The target is LppJ, a lipoprotein from Mycobacteriaceae. Its site consists of a set of strands and the neighbouring loops, where arginines and aspartates are mixed with hydrophobic side chains.

Target sequence: MTSAPPPPPGWELEPLIPTSQQQAQDTVIGYLTRTVEALPAGTRLDATRYRVGNGNRSCDDLPTGSDKPEMMFTDVRQVLLPEGADAAGVISEVGDIWRSWGWHVFERDDFPRPNQFGYGPDGYRLQIESSTPPGHPPTISGISPCFPGSVASDDVAVPTVIPST

Starting nanobody: EVQLVESGGGVVQPGGSLRLSCAASGFTISNAVMYWYRQAAGIERELIASIGTLGKTRYVDSVKGRFTISRDNSENTMYLQMNSLRAEDTGLYYCAALYFNVGTRTIFEYWGQGTLVTVSS

This is the structural model for those sequences.
């Protein structure tokens, strides 16, 4: 893990804790939608490869005796570029999109592949990296802040493809 | 060091059964979505089954009813039970994981090296 650069001026972490599963999902999907709308026309974020289990994760690595641990919503998708588009620069372009929002964005040295990590002042996170195995489209992810497990649900649908057809 | 190691592949006649295993080390599968993919010669890898952190399973239509994915978090191992095998099931079978590292709140994608399944008479 490299030292993170300082955040941009005016950036302060003030997490907006989701109060429902739907809110966590809508916000993550909203950020992913905003990202893809700034990419070349025809670009799609496709969850088909990851659909089942592309959802909540425990915030507690080793839950002990808790009835309902805190959860975070995650959503992972392939970045499908239109035919003829150059994939080489899309990761850097996505980082620039997130910087334009005033997000804290940087590359992580502990990843062996090209990447960008975006940290929102509201506590939401986005990441993009070149995929493994080599030759697969890049993988983009959105991650909500932790929210109470009592309002988490694993059966609230998300679109398979963003933008929807 | 993270590893996913597939085992249980082999040669089987049509209609036969095999059970594949995917043993994970270097992370706990309890906070990972686990996947089985297969790759026939000259074709891109295709998702065939997945199992979420809470046990929800999904199958592609071509294997539904014949294959069963399962996980044993205490053994850190995922399985694929393959019944009523057909020639078109021949291929290299990979396990994969989407692991969430709680400490860094980062998603990692891990792949195994594959185990070969051949369905022939």
């Amino acid at each position: 893990m490299t030292s993170a650069p300082p955040p941009p001026p005016g950036w302060e972490l003030e997490p907006l804790i989701p109060t429902s599963q739907q809110q966590a999902q809508d916000t993550v999907i909203g950020y992913l939608t905003r990202t893809v709308e700034a990419l070349p026309a025809g670009t799609r974020l496709d969850a088909t490869r990851y659909r089942v289990g592309n959802g909540n994760r425990s915030c507690d690595d080793l839950p002990t005796g808790s009835d309902k641990p805190e959860m975070m919503f995650t959503d992972v998708r392939q970045v499908l570029l239109p035919e003829g588009a150059d994939a080489a620069g899309v990761i850097s372009e996505v980082g620039d999109i997130w910087r334009s929002w005033g997000w804290h964005v940087f590359e992580r040295d502990d990843f062996p592949r090209p990447n960008q990590f975006g940290y929102g002042p509201d506590g939401y996170r986005l990441q993009i990296e070149s995929s493994t195995p080599p030759g697969h489209p890049p993988t983009i992810s959105g991650i909500s802040p932790c929210f109470p497990g009592s309002v988490a649900s694993d059966d609230v649908a998300v679109p398979t493809v963003i933008p929807s057809t | 060091e993270v590893q996913l190691v597939e085992s249980g592949g082999g040669v089987v006649q049509p209609g036969g059964s095999l059970r594949l295993s995917c043993a994970a080390s270097g992370f706990t599968i309890s906070n990972a979505v686990m996947y089985w993919y297969r790759q026939a010669a000259g074709i891109e890898r295709e998702l065939i089954a997945s199992i979420g952190t809470l046990g929800k399973t999904r199958y592609v239509d071509s294997v539904k009813g014949r294959f069963t994915i399962s996980r044993d978090n205490s053994e850190n191992t995922m399985y694929l039970q393959m019944n009523s095998l057909r020639a078109e099931d021949t291929g290299l079978y990979y396990c994969a994981a989407l692991y969430f590292n709680v400490g860094t709140r980062t998603i990692f994608e891990y792949w195994g090296q594959g185990t070969l399944v051949t369905v022939s008479s």

Structures and outcomes alike are predictions, with no binding measurements behind them. Each mutant was compared with the parent sequence, meaning the best design up to that point. Numbering is sequential along each chain and follows no antibody scheme.

## Mutant 1

T to P at position 106 and F to Y at position 108, both in CDR3, ranked far worse. T106 had hydrogen-bonded to target R108, and both original residues touched target F111. The mutant could not be placed reliably, leaving no new contacts to interpret.

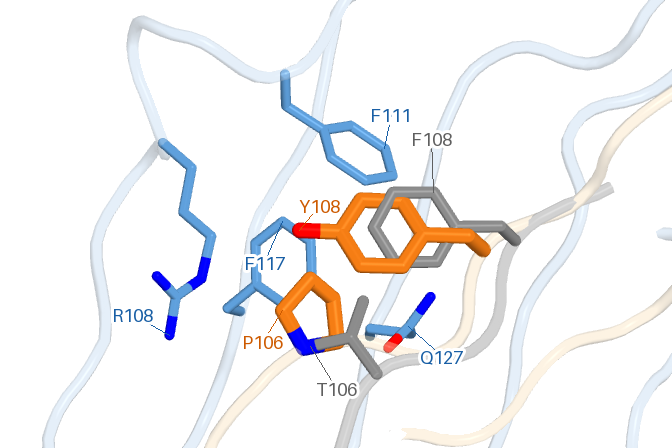
The swaps to P106 and Y108 near target R108, F111 and F117, with old side chains gray, new ones orange and target residues blue. Throughout, dashed lines are the polar contacts of just the one model drawn; the text counts only contacts that most of the models share.

## Mutant 2

T to E at position 53 and V to K at position 102 came out ahead in the prediction. In CDR2, a glancing contact became a salt bridge to target R57. In CDR3, lysine stayed against target D61 and added a hydrogen bond to the D60 backbone. Both charges plausibly suited their surroundings, and both swaps were kept.

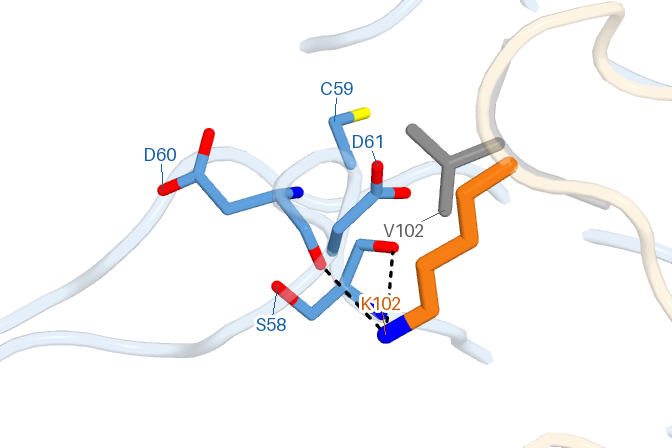
The swap to K102 beside target C59, D60 and D61.

## Mutant 3

With G to R at position 52 and I to L at position 107, the modelled interaction got much weaker. Arginine bonded to the target V52 backbone, but leucine lost isoleucine's contact with target V76, and binder T104 lost its bond to target R125. Either swap may have disturbed the fit.

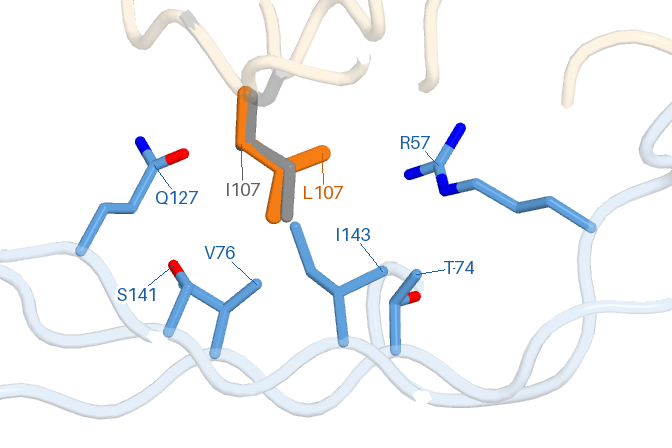
The swap to L107 near target V76, Q127 and I143.

## Mutant 4

T to Y at position 104 plus R to A at position 105 ranked worse. Tyrosine lay against the target's N-terminal residues, giving up the backbone bond to target R125, while alanine no longer reached target M72. The new contacts apparently did not compensate.

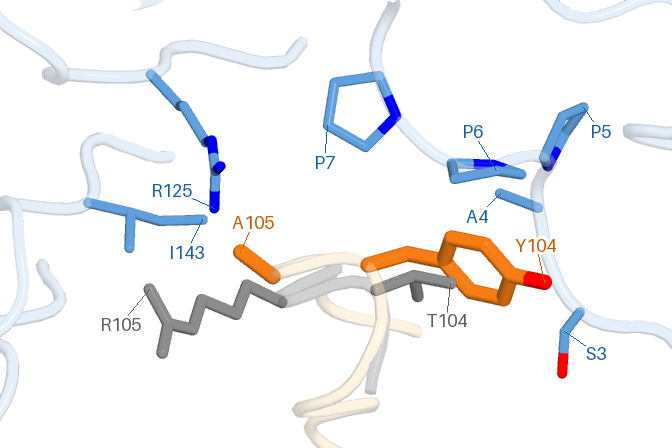
The swaps to Y104 and A105, with target S3 through P7 and R125.

## Mutant 5

E to D at position 53 and T to P at position 106 were expected to give a weaker binder. The shorter aspartate bonded to the target S58 backbone instead of pairing with R57. Proline still touched target F111 and F117 but, having no hydroxyl, lost the hydrogen bond to target R108.

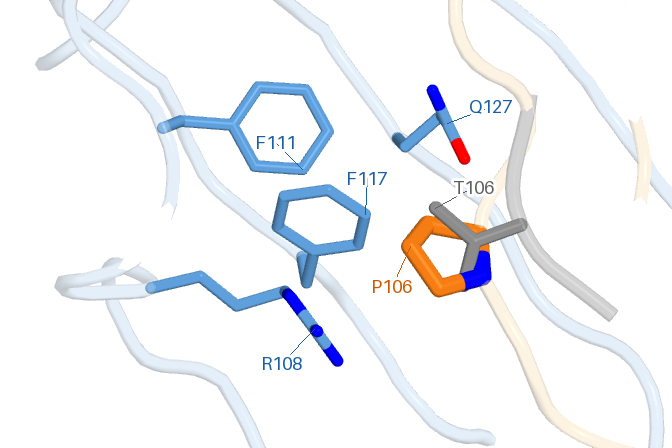
The swap to P106 near target R108, F111 and F117.

## Mutant 6

Swapping F to Y at both positions 100 and 108 strengthened the modelled interaction. Y100 hydrogen-bonded to target R125, and Y108 to target R108 and D110, while the rings stayed against target M72 and F111 respectively. The hydroxyls probably helped by reaching polar partners beside hydrophobic patches. Both tyrosines entered the parent sequence.

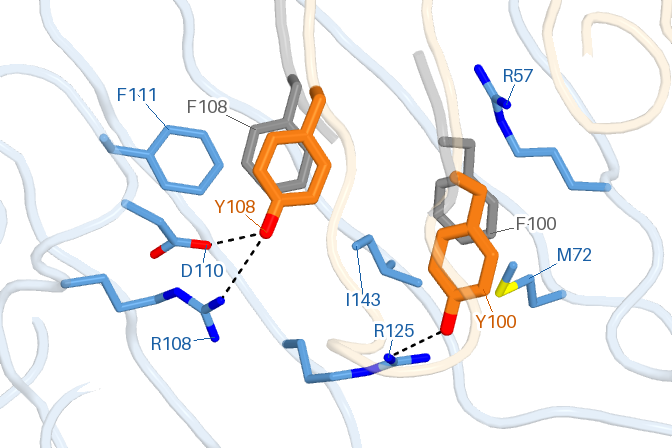
The swaps to Y100 and Y108 among target M72, R108, D110, F111 and R125.

## Mutant 7

G to N at position 52 with Y to F at position 100 came out behind in the prediction. Asparagine, like glycine, found no lasting partner. Phenylalanine kept its contact with target M72 but lost the bond to R125, a possible cost.

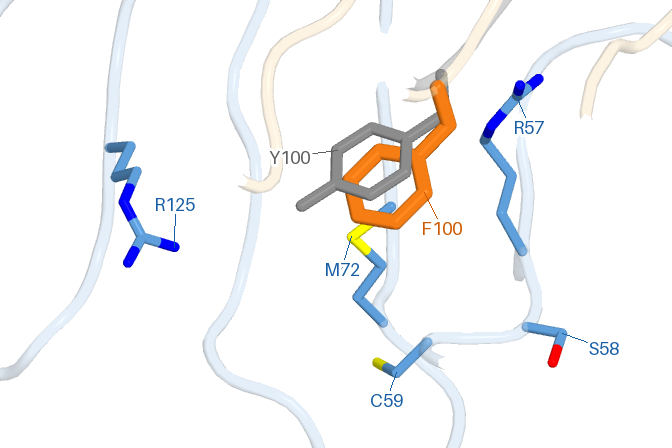
The swap to F100 near target M72 and R125.

## Mutant 8

By the model, N to Y at position 31 and T to D at position 106 made binding far less likely. The CDR1 tyrosine bonded to target D61, and aspartate formed salt bridges with target R108 and R125. However, position 106 left target F111 and binder Y100 lost its bond to R125, so the new charge may have displaced useful contacts.

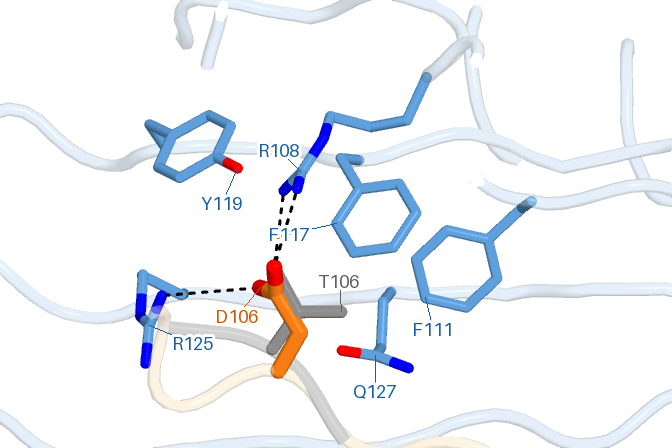
The swap to D106 among target R108, F111, F117 and R125.

## Mutant 9

V to W at position 33 and L to E at position 98 ranked worse. Tryptophan added a bond to the target N56 backbone. E98 paired with target R57 but lost leucine's packing against target Y50, and binder E53 lost its own bridge to R57. In effect, one salt bridge replaced another.

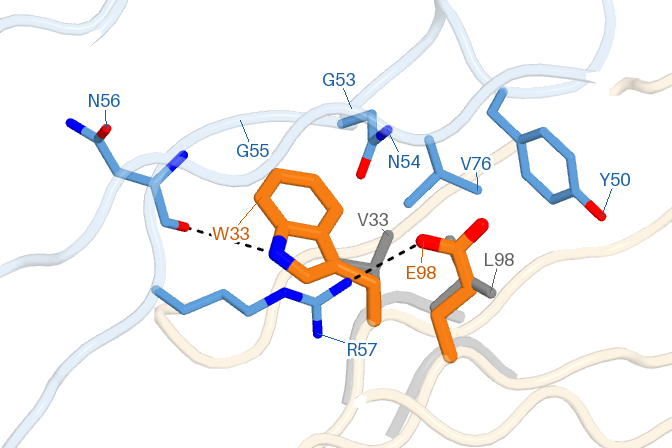
The swaps to W33 and E98 near target Y50, N56, R57 and V76.

## Mutant 10

A much weaker binder was expected from V to L at position 33 and Y to W at position 100. Leucine touched target R57 as valine had. Tryptophan reached target I143 but lost the R125 bond, and binder W111 lost its bond to target T132. Added bulk may have hurt, though these contacts hardly explain so large a drop.

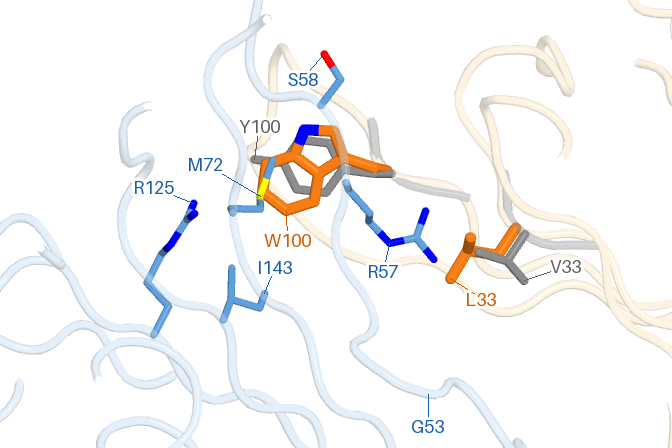
The swaps to L33 and W100 near target R57, M72, R125 and I143.

## Mutant 11

Y to W at position 35 and T to M at position 106 weakened the modelled interaction. Tryptophan moved a hydrogen bond from the backbone of target Y50 to that of V52. Methionine spread toward target Y119, R125 and Q127 but gave up R108 and F111, perhaps being too long for this spot.

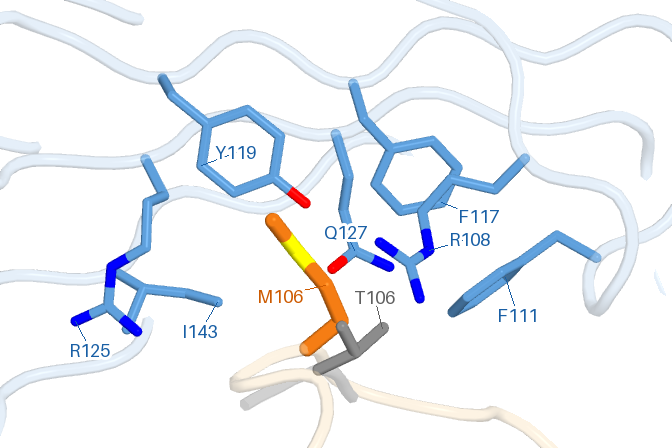
The swap to M106 among target F111, F117, Y119 and R125.

## Mutant 12

Y to I at position 100 and R to F at position 105 ranked better. Isoleucine lost the bond to target R125 but lay against R57 and M72. Phenylalanine removed a positive charge beside target R125 and nestled against C59, M72 and C146, while binder N31 gained bonds to target R57, D61 and L62. Less repulsion and better packing probably contributed, and both swaps were carried forward.

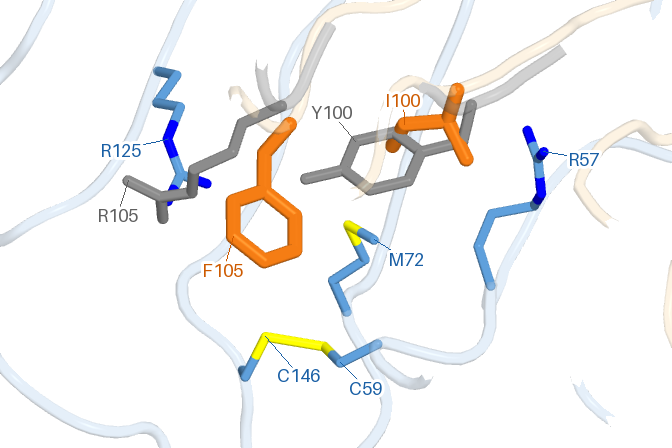
The swaps to I100 and F105 among target R57, C59, M72, R125 and C146.

## Mutant 13

I to E at position 100 and I to S at position 107 fell far behind in the prediction. Glutamate gained a salt bridge to target R125. Serine kept the backbone bond to target Q127 but lost contact with T74 and I143, and binder L98 came away from target Y50 and V76. Lost hydrophobic packing likely outweighed the charge pair.

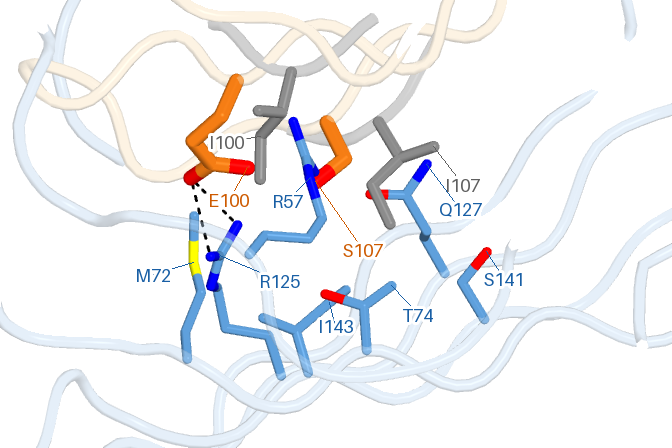
The swaps to E100 and S107 near target T74, R125, Q127 and I143.

## Mutant 14

After Y to L at position 35 and E to Y at position 53, the modelled interaction was much weaker. Leucine lost the contact with target G53 and found no steady replacement. Y53 rested on target R57 and S58 without glutamate's salt bridge or hydrogen bond, so both swaps plausibly cost something.

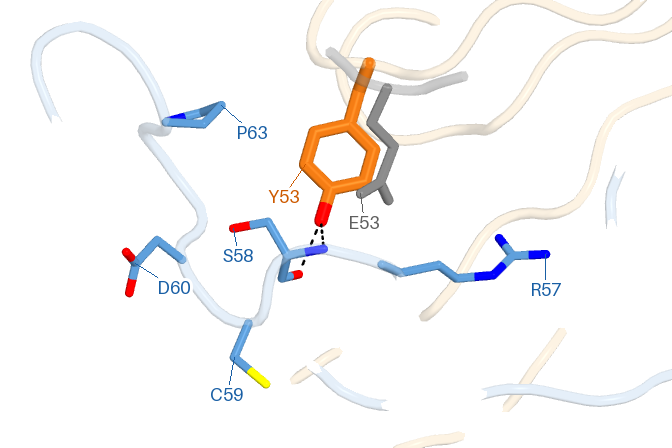
The swap to Y53 beside target R57, S58 and P63.

## Mutant 15

L to V at position 98 with K to W at position 102 ranked far worse. The shorter valine no longer reached target V76. Tryptophan lay along target S58 through D60 without lysine's hydrogen bonds to that backbone, and binder E109 lost its salt bridge to target R49.

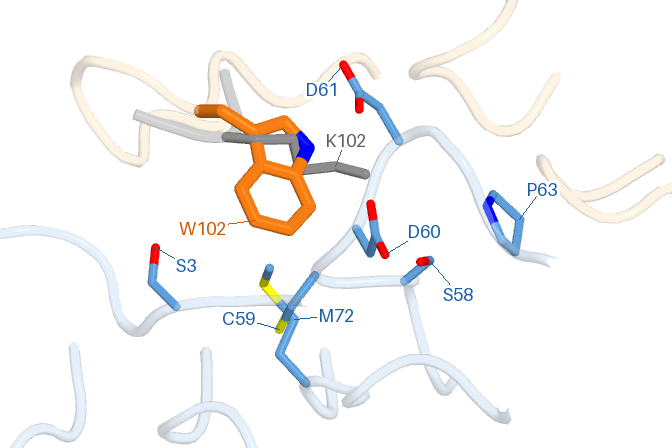
The swap to W102 near target S58, C59, D60 and D61.

## Mutant 16

I to F at position 100 and T to P at position 106 left the nanobody far less likely to bind, by the model. Phenylalanine lost target M72, although proline retained target F111 and F117. The binding pose shifted and binder N31 lost its hydrogen bonds, possibly because proline constrained the CDR3 backbone.

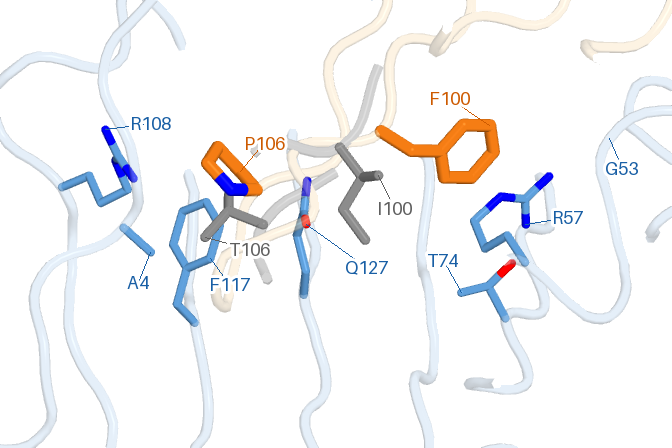
The swaps to F100 and P106 near target R57, R108 and F117.

## Mutant 17

F to M at position 105 and E to Y at position 109 were expected to make a far weaker binder. Methionine kept most of the ring's contacts but missed target C146. Tyrosine still touched target Y50 but lost glutamate's salt bridge to R49 and bonds to Y50 and T139, suggesting that this polar network mattered.

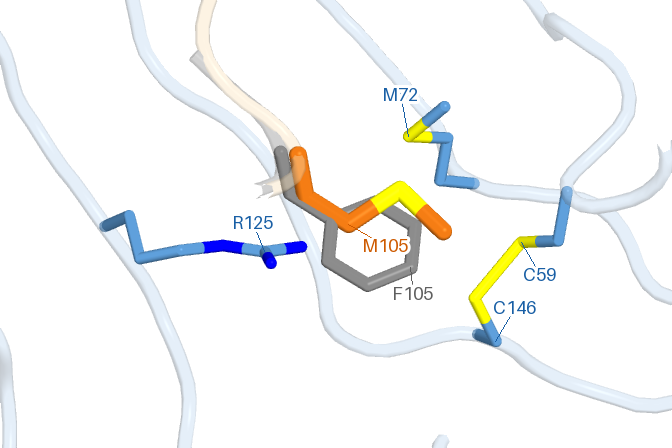
The swap to M105 among target C59, M72, R125 and C146.

## What the predictions favor

Mutant 12 was the best design and ranked far better than the start. It carried the swaps to E53, I100, K102, F105 and Y108.

Final sequence: EVQLVESGGGVVQPGGSLRLSCAASGFTISNAVMYWYRQAAGIERELIASIGELGKTRYVDSVKGRFTISRDNSENTMYLQMNSLRAEDTGLYYCAALYINKGTFTIYEYWGQGTLVTVSS

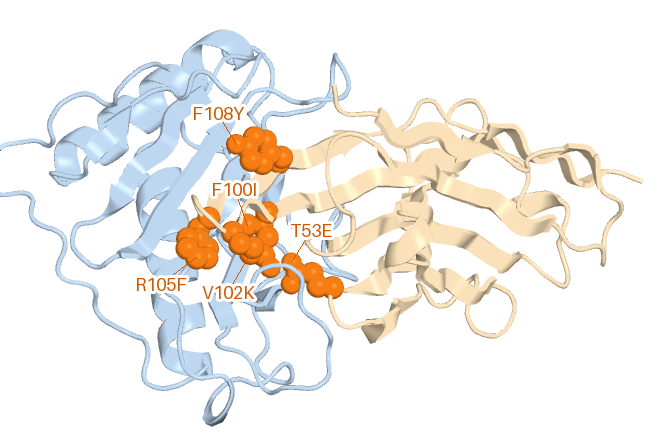
The final complex, with LppJ pale blue, the nanobody pale orange and side chains that differ from the start as orange spheres.

The predictions favored a hydrophobic centre supplied by CDR3: L98 on target Y50 and V76, I100 and F105 around target M72, and I107 on target T74 and I143. Around it they favored matched polar groups, with E53 at target R57, E109 at target R49, K102 along the target's acidic loop, and Y108 at target D110 and F111. Framework residues Y37 and W111 also lay against target R49.

Mutants fared worse when they shortened the side chains at 98 or 107, removed the acids at 53 or 109, enlarged V33 or G52, or replaced Y35 or T106. New salt bridges did not rescue designs that lost hydrophobic packing. Because the swaps came in pairs, each single-position preference remains an inference.